Editing an antibody against a Nocardia DUF4440 protein

Our starting design is an antibody Fv, a pair of heavy and light variable domains, modelled against a DUF4440 domain-containing protein from Nocardia. It sits across a target helix and the loop that follows it.

Target: MPDTWSDPLDPVTEIEKAHALLATWLGSEAPRQIFDEFARTLHVAFTMVTIDGTTVDRAELLEGLPAARNSRPGLVIEISQARILVGTAELVVVRFLERHRLADAHTDRSVTAVLSVDEVRGFSWRALQETAVAD

Starting design: VH: EVQLVESGGGLVQPGGSLRLSCAASGFKVRFKALHWVRQAPGKGLEWVGALVFLLPPLYNSNLKSRFTISRDTSKNTVYLQMNSLRAEDTAVYYCARQDYYEDSTVIAYWGQGTLVTVSS VL: DIQMTQSPSSLSASVGDRVTITCRASESISNYLSWYQQKPGKAPKLLIYNTDNLFSGVPSRFSGSGSGTDFTLTISSLQPEDFATYYCKQRDFTTITFGQGTKVEIK

Here is the predicted structure of the unmutated complex.
Amino acid sequence: MPDTWSDPLDPVTEIEKAHALLATWLGSEAPRQIFDEFARTLHVAFTMVTIDGTTVDRAELLEGLPAARNSRPGLVIEISQARILVGTAELVVVRFLERHRLADAHTDRSVTAVLSVDEVRGFSWRALQETAVAD
Amino acid sequence: EVQLVESGGGLVQPGGSLRLSCAASGFKVRFKALHWVRQAPGKGLEWVGALVFLLPPLYNSNLKSRFTISRDTSKNTVYLQMNSLRAEDTAVYYCARQDYYEDSTVIAYWGQGTLVTVSS
Amino acid sequence: DIQMTQSPSSLSASVGDRVTITCRASESISNYLSWYQQKPGKAPKLLIYNTDNLFSGVPSRFSGSGSGTDFTLTISSLQPEDFATYYCKQRDFTTITFGQGTKVEIK
Repeated sequence: MPDTWSDPLDPVTEIEKAHALLATWLGSEAPRQIFDEFARTLHVAFTMVTIDGTTVDRAELLEGLPAARNSRPGLVIEISQARILVGTAELVVVRFLERHRLADAHTDRSVTAVLSVDEVRGFSWRALQETAVAD
Repeated sequence: EVQLVESGGGLVQPGGSLRLSCAASGFKVRFKALHWVRQAPGKGLEWVGALVFLLPPLYNSNLKSRFTISRDTSKNTVYLQMNSLRAEDTAVYYCARQDYYEDSTVIAYWGQGTLVTVSS
Repeated sequence: DIQMTQSPSSLSASVGDRVTITCRASESISNYLSWYQQKPGKAPKLLIYNTDNLFSGVPSRFSGSGSGTDFTLTISSLQPEDFATYYCKQRDFTTITFGQGTKVEIK
């Protein structure tokens, strides 16, 4: 089984996967399965703080995302500069740069995220905070 | 019951400004996409822009330099700020709600509209 | 931006007539095309979404078809309440575009 191993143990792989799901949902006429898979990445107690300082919980995020489907056609989200700040058997704290690219333009945000270890999935998103990055 | 009520229309001089309101009931504006659509007298429908959850507003490219869409969640209201108004901005302005319906997005709930007249 | 052109711009018809309205996109679009009915002094009313899906409460005499650049709204047997202006609408990238409208009048 060595060459078919899943990478759920690599938090950077999880960060990239979750953002690829989000970019697909926001950037295309994605099928419902993309939304459902994104929802499954979120811990039941998930919260985030957006770049404008607004707190959003899991229920609010999932209630609002249907209206955002394909609101940014062709969106690509790129993850870079990932750095594990704390790693325990139960939690990982990671900092990374999140770039939203649409056509020839981009915006960046610096993200600190807490991932919990999920017995079923490997990681689930417990919390995150975004800070806008000026060019 | 879902309702959208536009207000704030009226007579304004060219070069002036006006803020339209769309007061919503039966749902929370924070979690829905809301659109502004206008119709000049005797003319067709023209999309103005939309407010979308957690994302920057979207605008008709011909209008984006003069118009701004915002919301006040405490009042459950969406706004259209119109600046540097011109005679061709004379129209009935509608607010409309986007829904996710049977795995599709639709725009089915509309307000009654509010008339803006730009005239010397 | 994608342009939507409706044909005809107006037509006269009698109750019971079959009416066909077309909407042409300046380039190929997805099937996320909608049709709206509007009566004087009223807001538009959604009839058809995703090219051929009848919205809730809309009579079965309305139907839609098409793909690519060419889309059609058909009223199989025109009724007195169907005299109105009809608009197609599409969504592409971050914009929404309406056709210029087709007015259906009593002959």

Every structure and binding outcome here comes from computation, and none has been measured. Numbering runs sequentially along each chain. Antibody residues are always marked heavy or light, and unmarked residues belong to the target.

Heavy F31 and heavy F53 cover the helix around E60 to G64, while heavy Y100 lies against W25, P66 and R69. Heavy V52, heavy L55 and light F93 follow the stretch from A68 to P73, and light Y32 rests on E29. Heavy R30 and heavy Q98 hydrogen-bond to the backbones of T55 and A67 respectively, and the backbone of heavy P56 bonds to R72. This is our first baseline, the running best against which each candidate is judged.

What happens with heavy P56→E + light Y32→W + light F93→G?

Result: Predicted affinity is about unchanged, and the baseline stays. Heavy E56 keeps the backbone bond to R72, and light W32 still rests on E29. Glycine gives up most of the contact with P73, while heavy L54 reaches T50 and light R91 bonds to the N70 backbone. Gains and losses may cancel.

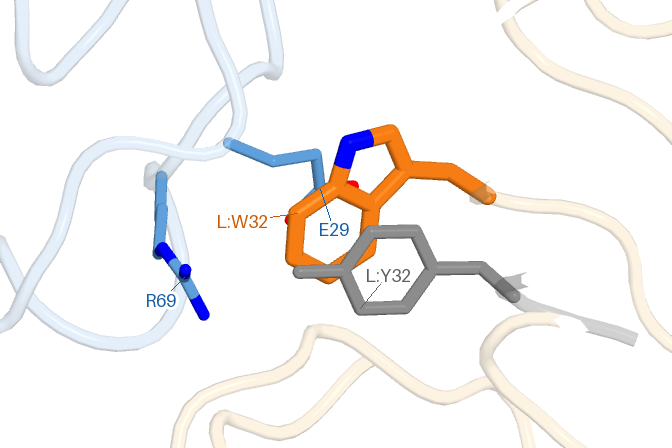
Light Y32→W beside E29 and R69, with the old side chain gray, the new one orange and target residues blue. The close-ups each come from a single predicted structure, whose polar contacts are dashed; the description keeps to bonds found in a majority of the models.

How about heavy F31→S + heavy L58→N + heavy T105→W?

Result: Predicted affinity falls sharply. Serine removes the ring covering E60, E63 and G64, and the other edits replace residues that only graze the target loop. The candidate cannot be placed reliably, so its new contacts are unknown and no single edit can be blamed.

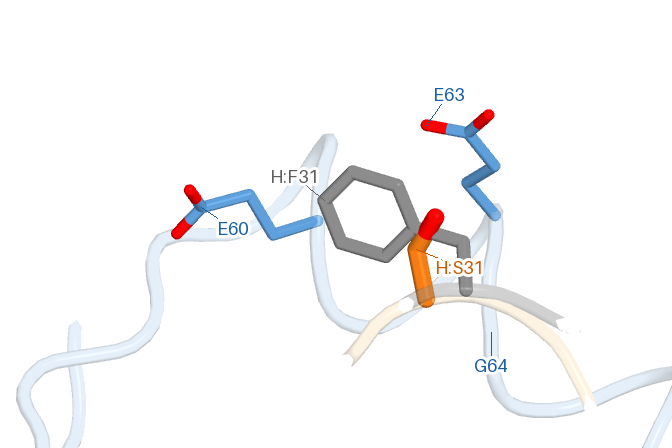
Heavy F31→S with E60, E63 and G64.

What would you expect from heavy F53→Y + heavy L58→F + light F93→N?

Result: The predicted effect is strongly negative. A hydroxyl joins the ring that lay on L61 and G64, a bulkier group replaces the leucine near R72, and the ring against P73 goes. Added polarity may suit those nonpolar contacts poorly, but there is no dependable structure to check.

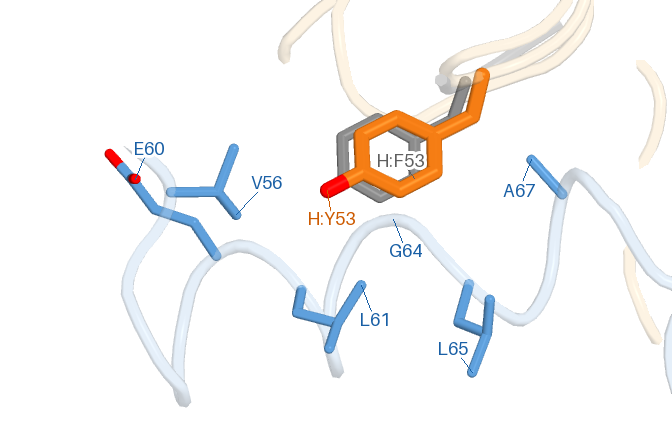
Heavy F53→Y among V56, E60, L61, G64, L65 and A67.

Suppose we take heavy F31→Y + heavy F53→L + heavy Y100→F. Which way does it go?

Result: Predicted affinity falls a long way. All three original rings lie against the helix, and with them altered no clear binding arrangement emerges. Substitutions that look conservative can be costly together.

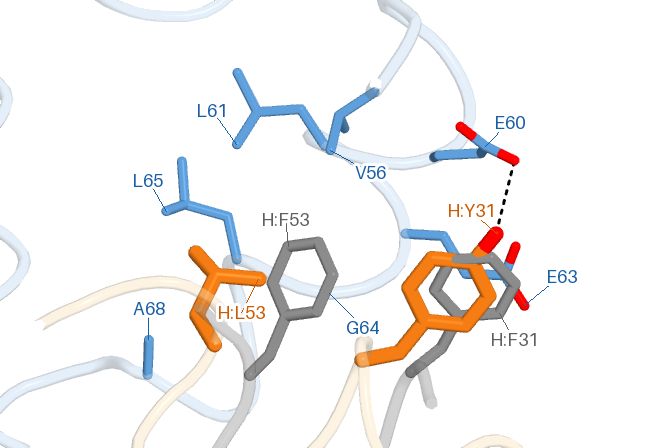
Heavy F31→Y + heavy F53→L near E60, L61, E63 and G64.

What does heavy L58→T do alone?

Result: The predicted effect is negative. The leucine only brushes S71 and R72, which hardly explains the loss, and the variant has no trustworthy placement. Leucine may help support its own loop.

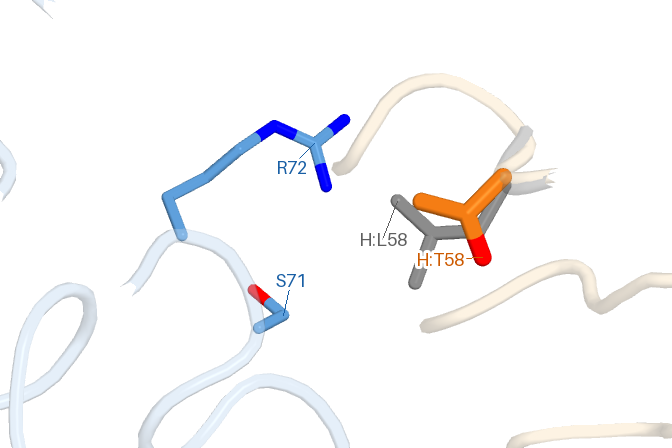
Heavy L58→T near S71 and R72, with the variant laid onto the earlier design's pose.

And heavy R30→D + heavy L58→F + heavy Y100→S?

Result: Predicted affinity falls. The residue bonding to the T55 backbone reverses charge, and the ring against W25, P66 and R69 disappears. Either could matter, as could the leucine replacement, but the modelled complex is too uncertain to separate them.

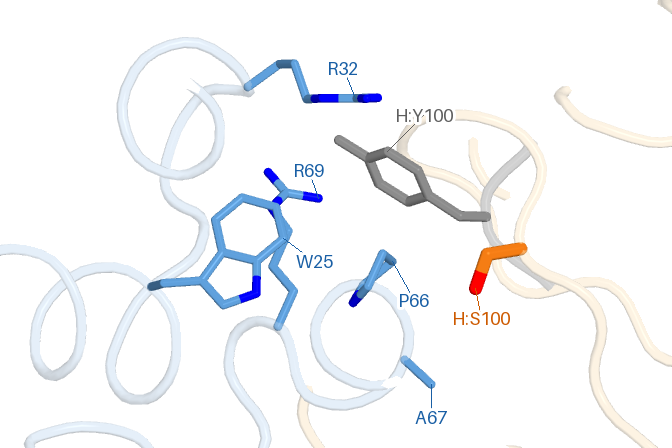
Heavy Y100→S with W25, R32, P66, A67 and R69.

Where does heavy L55→T take us?

Result: Predicted affinity falls steeply. Leucine lies against R72, and with threonine the antibody finds no convincing position. Arginine offers a hydrocarbon stem as well as a charge, and a shorter, more polar neighbor probably covers it less well.

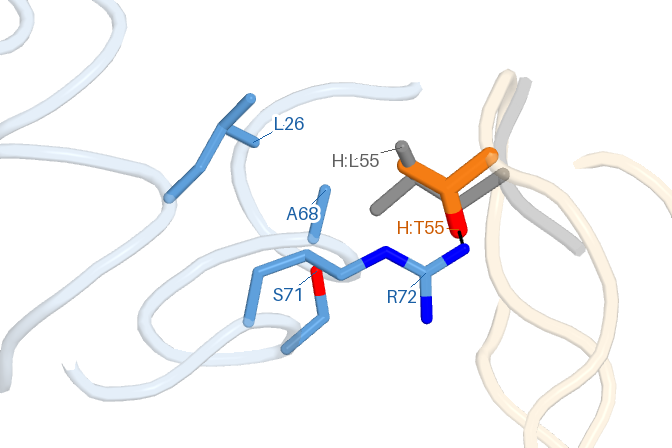
Heavy L55→T with L26, A68, S71 and R72.

What is your guess for heavy Q98→T?

Result: Predicted affinity rises, and this candidate becomes the baseline. Glutamine bonded to the A67 backbone, whereas threonine makes no lasting target contact, so the contacts do not explain the gain. Evidently a residue can make a hydrogen bond and still be worth replacing.

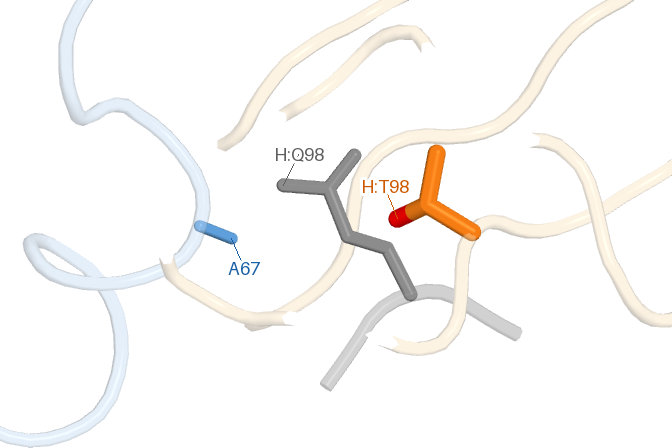
Heavy Q98→T beside A67.

On this baseline, what comes of heavy L58→S?

Result: The predicted effect is negative. The leucine now rests against R72, and serine loses that contact. As with threonine earlier, a small polar side chain seems a poor substitute here.

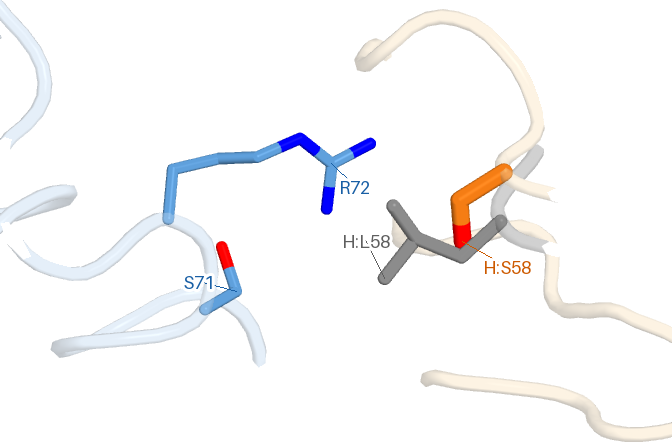
Heavy L58→S beside S71 and R72.

How does heavy T105→N fare?

Result: The predicted effect is positive, and the edit joins the baseline. Threonine had no consistent partner on the target. Asparagine settles against A67 and hydrogen-bonds to the backbones of P66 and A67, although heavy R30 loses its bond to T55. Backbone carbonyls are often exposed where a helix ends, which may be why an amide with a little more reach suits this spot.

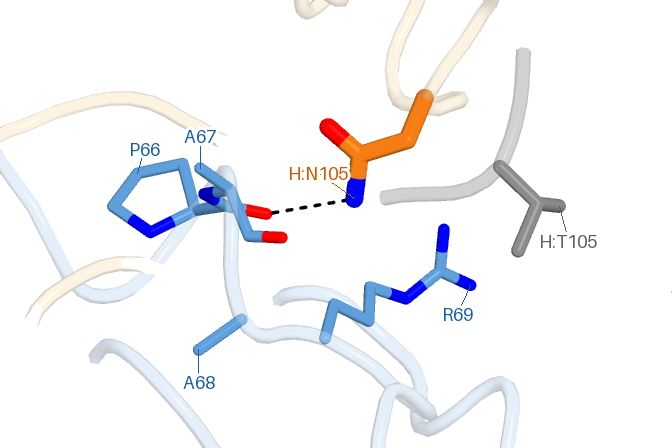
Heavy T105→N with P66, A67, A68 and R69, the old binder laid onto the new pose.

What should we make of heavy F53→Y + heavy L58→F + light Y32→Q?

Result: Predicted affinity falls sharply. New hydrogen bonds do appear, including heavy Y53 to the E60 backbone and light Q32 to E29, and heavy F58 stays against R72. But the tyrosine no longer touches L65, heavy L54 leaves V56, heavy L55 leaves L26, and heavy P56 loses its bond to R72. The fit of this heavy loop, CDR-H2, may matter more than the added bonds.

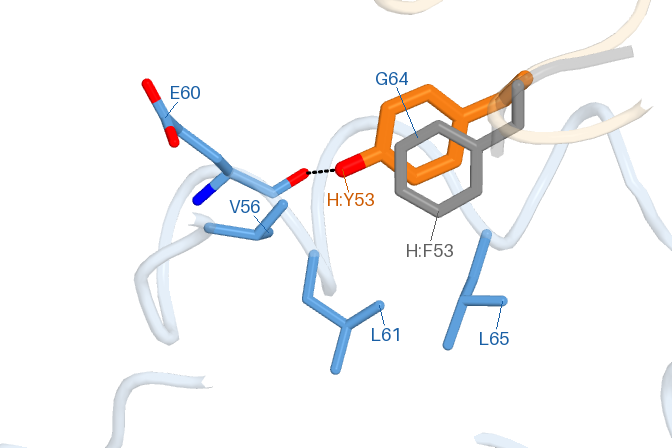
Heavy F53→Y with V56, E60, L61, G64 and L65.

Which way for heavy F31→V + heavy D103→N + light Y32→E?

Result: Predicted affinity rises, and all three edits enter the baseline. Heavy V31 keeps E60 and E63 but lets go of G64, and heavy N103 trades a backbone bond to R69 for glancing contact. Light E32 forms a salt bridge with R69 while still touching the like-charged E29. Elsewhere, heavy R30 and heavy F53 reach E60 and heavy L54 reaches T50, while heavy L55 leaves L26 and heavy N105 loosens its hold on the helix end. The salt bridge plausibly contributes, but this candidate cannot apportion credit.

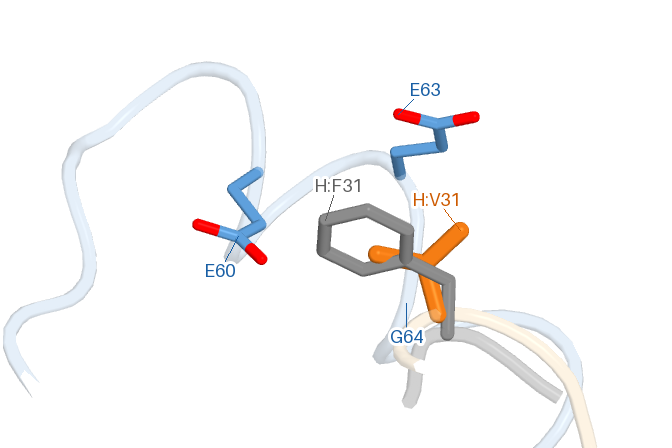
Heavy F31→V against E60, E63 and G64.

What follows from heavy S104→T?

Result: Predicted affinity holds roughly level, so the edit is not kept. Both side chains merely skim R69. Heavy N105 gains some contact with that arginine, to no evident benefit.

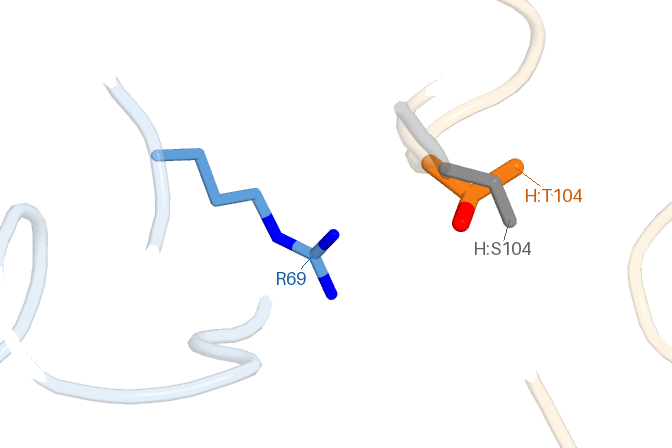
Heavy S104→T beside R69.

Now what about light E32→Q?

Result: Predicted affinity falls. Glutamine has nearly the same shape but no charge, so the salt bridge to R69 goes, leaving only faint contact with E29 and N70. Light F93 also slips off P73, and heavy R30 off E60. This single edit suggests that attraction to R69 outweighs any repulsion from E29.

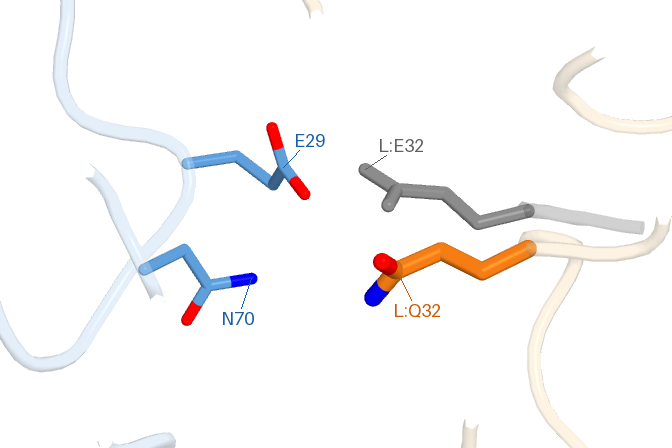
Light E32→Q with E29 and N70, the old binder laid onto the new pose.

How would you call heavy S104→T + light N53→S + light D92→L?

Result: The predicted effect is about neutral, and the baseline stands. Neither light position engages the target before or after, and heavy T104 stays at the fringe of R69. Light F93 loses contact with P73 at little apparent cost.

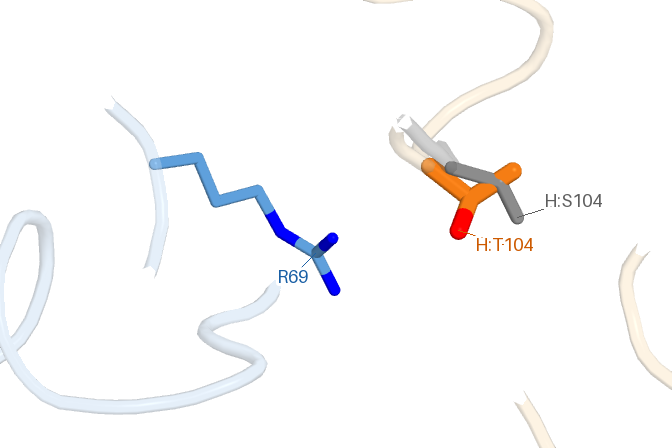
Heavy S104→T with R69 drawn alongside.

What do we get from heavy L58→F + heavy Y100→H + light F93→Y?

Result: The predicted effect is strongly negative. Heavy H100 keeps P66 but loses W25, R32 and R69, and heavy F58 scarcely reaches R72. Light Y93 shifts from P73 to the stretch from A68 to S71. A new salt bridge between heavy K32 and E63 apparently cannot make up for the lost packing, though each edit's share is unknown.

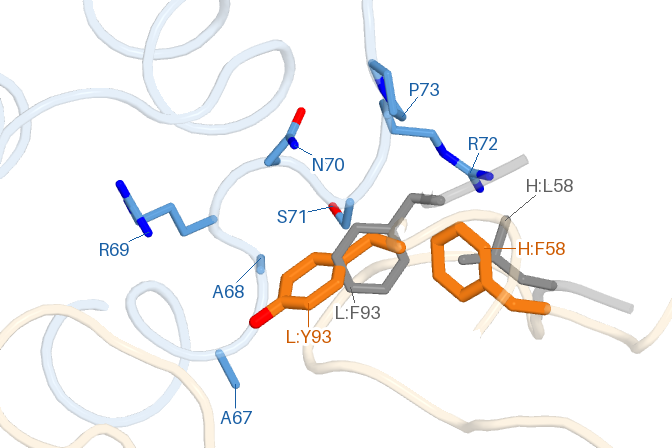
Light F93→Y + heavy L58→F along the target from A67 to P73.

And if the edit is heavy Y100→W?

Result: Predicted affinity falls. Tryptophan retains W25 and P66 but loses R32 and R69, and several other heavy-chain contacts rearrange. Tyrosine seems to fit both the nonpolar patch and the arginines in a way the larger ring does not.

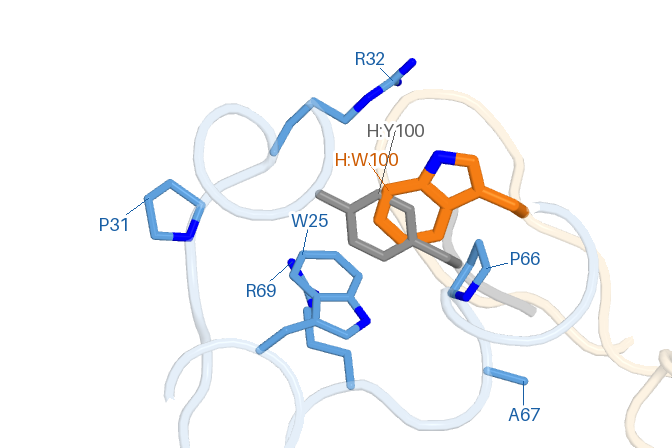
Heavy Y100→W among W25, P31, R32, P66, A67 and R69.

The best design overall therefore carries heavy F31→V + heavy Q98→T + heavy D103→N + heavy T105→N + light Y32→E. Its predicted affinity is far above that of the start, and its interface is modelled with confidence.

Final design: VH: EVQLVESGGGLVQPGGSLRLSCAASGFKVRVKALHWVRQAPGKGLEWVGALVFLLPPLYNSNLKSRFTISRDTSKNTVYLQMNSLRAEDTAVYYCARTDYYENSNVIAYWGQGTLVTVSS VL: DIQMTQSPSSLSASVGDRVTITCRASESISNELSWYQQKPGKAPKLLIYNTDNLFSGVPSRFSGSGSGTDFTLTISSLQPEDFATYYCKQRDFTTITFGQGTKVEIK

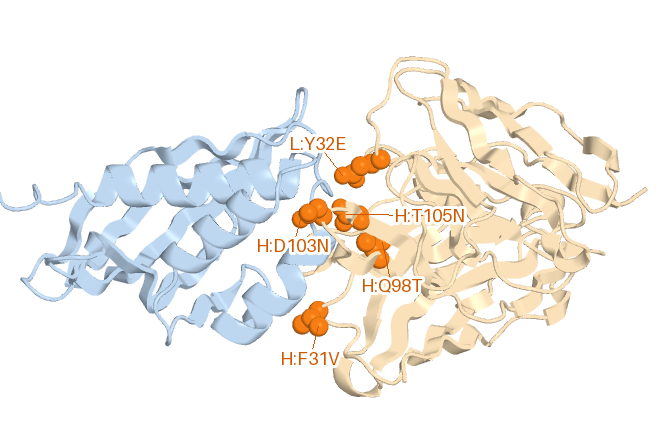
The whole final complex, with the target pale blue, the binder pale orange and side chains that differ from the start as orange spheres.

So what does this target want from a binder? The predictions favor a nonpolar CDR-H2, with heavy F53 on the helix at E60, L61 and G64, heavy V52 on A68 and S71, and heavy L54 on T50 and V56. Heavy L55 and heavy L58 lie against R72, which also bonds to the backbone of heavy P56. Tyrosine is favored at heavy 100, spanning W25, R32, P66 and R69. Single edits support that tyrosine and the leucines on R72, whereas the case for heavy F53 rests on combined edits.

Around this core, the predictions favor polar partners for R69: an acid at light 32, and asparagine at heavy 105, which hydrogen-bonds to it in the final design. Threonine is preferred to glutamine at heavy 98, and valine can serve at heavy 31, at least with its companion edits.

They weigh against small polar residues at heavy 55 and heavy 58, and against the replacements tried for heavy F53 and heavy Y100. Phenylalanine at heavy 58 appears only in candidates that fare worse, though never alone. Above all, they discourage giving up packing across this core in exchange for extra polar contacts.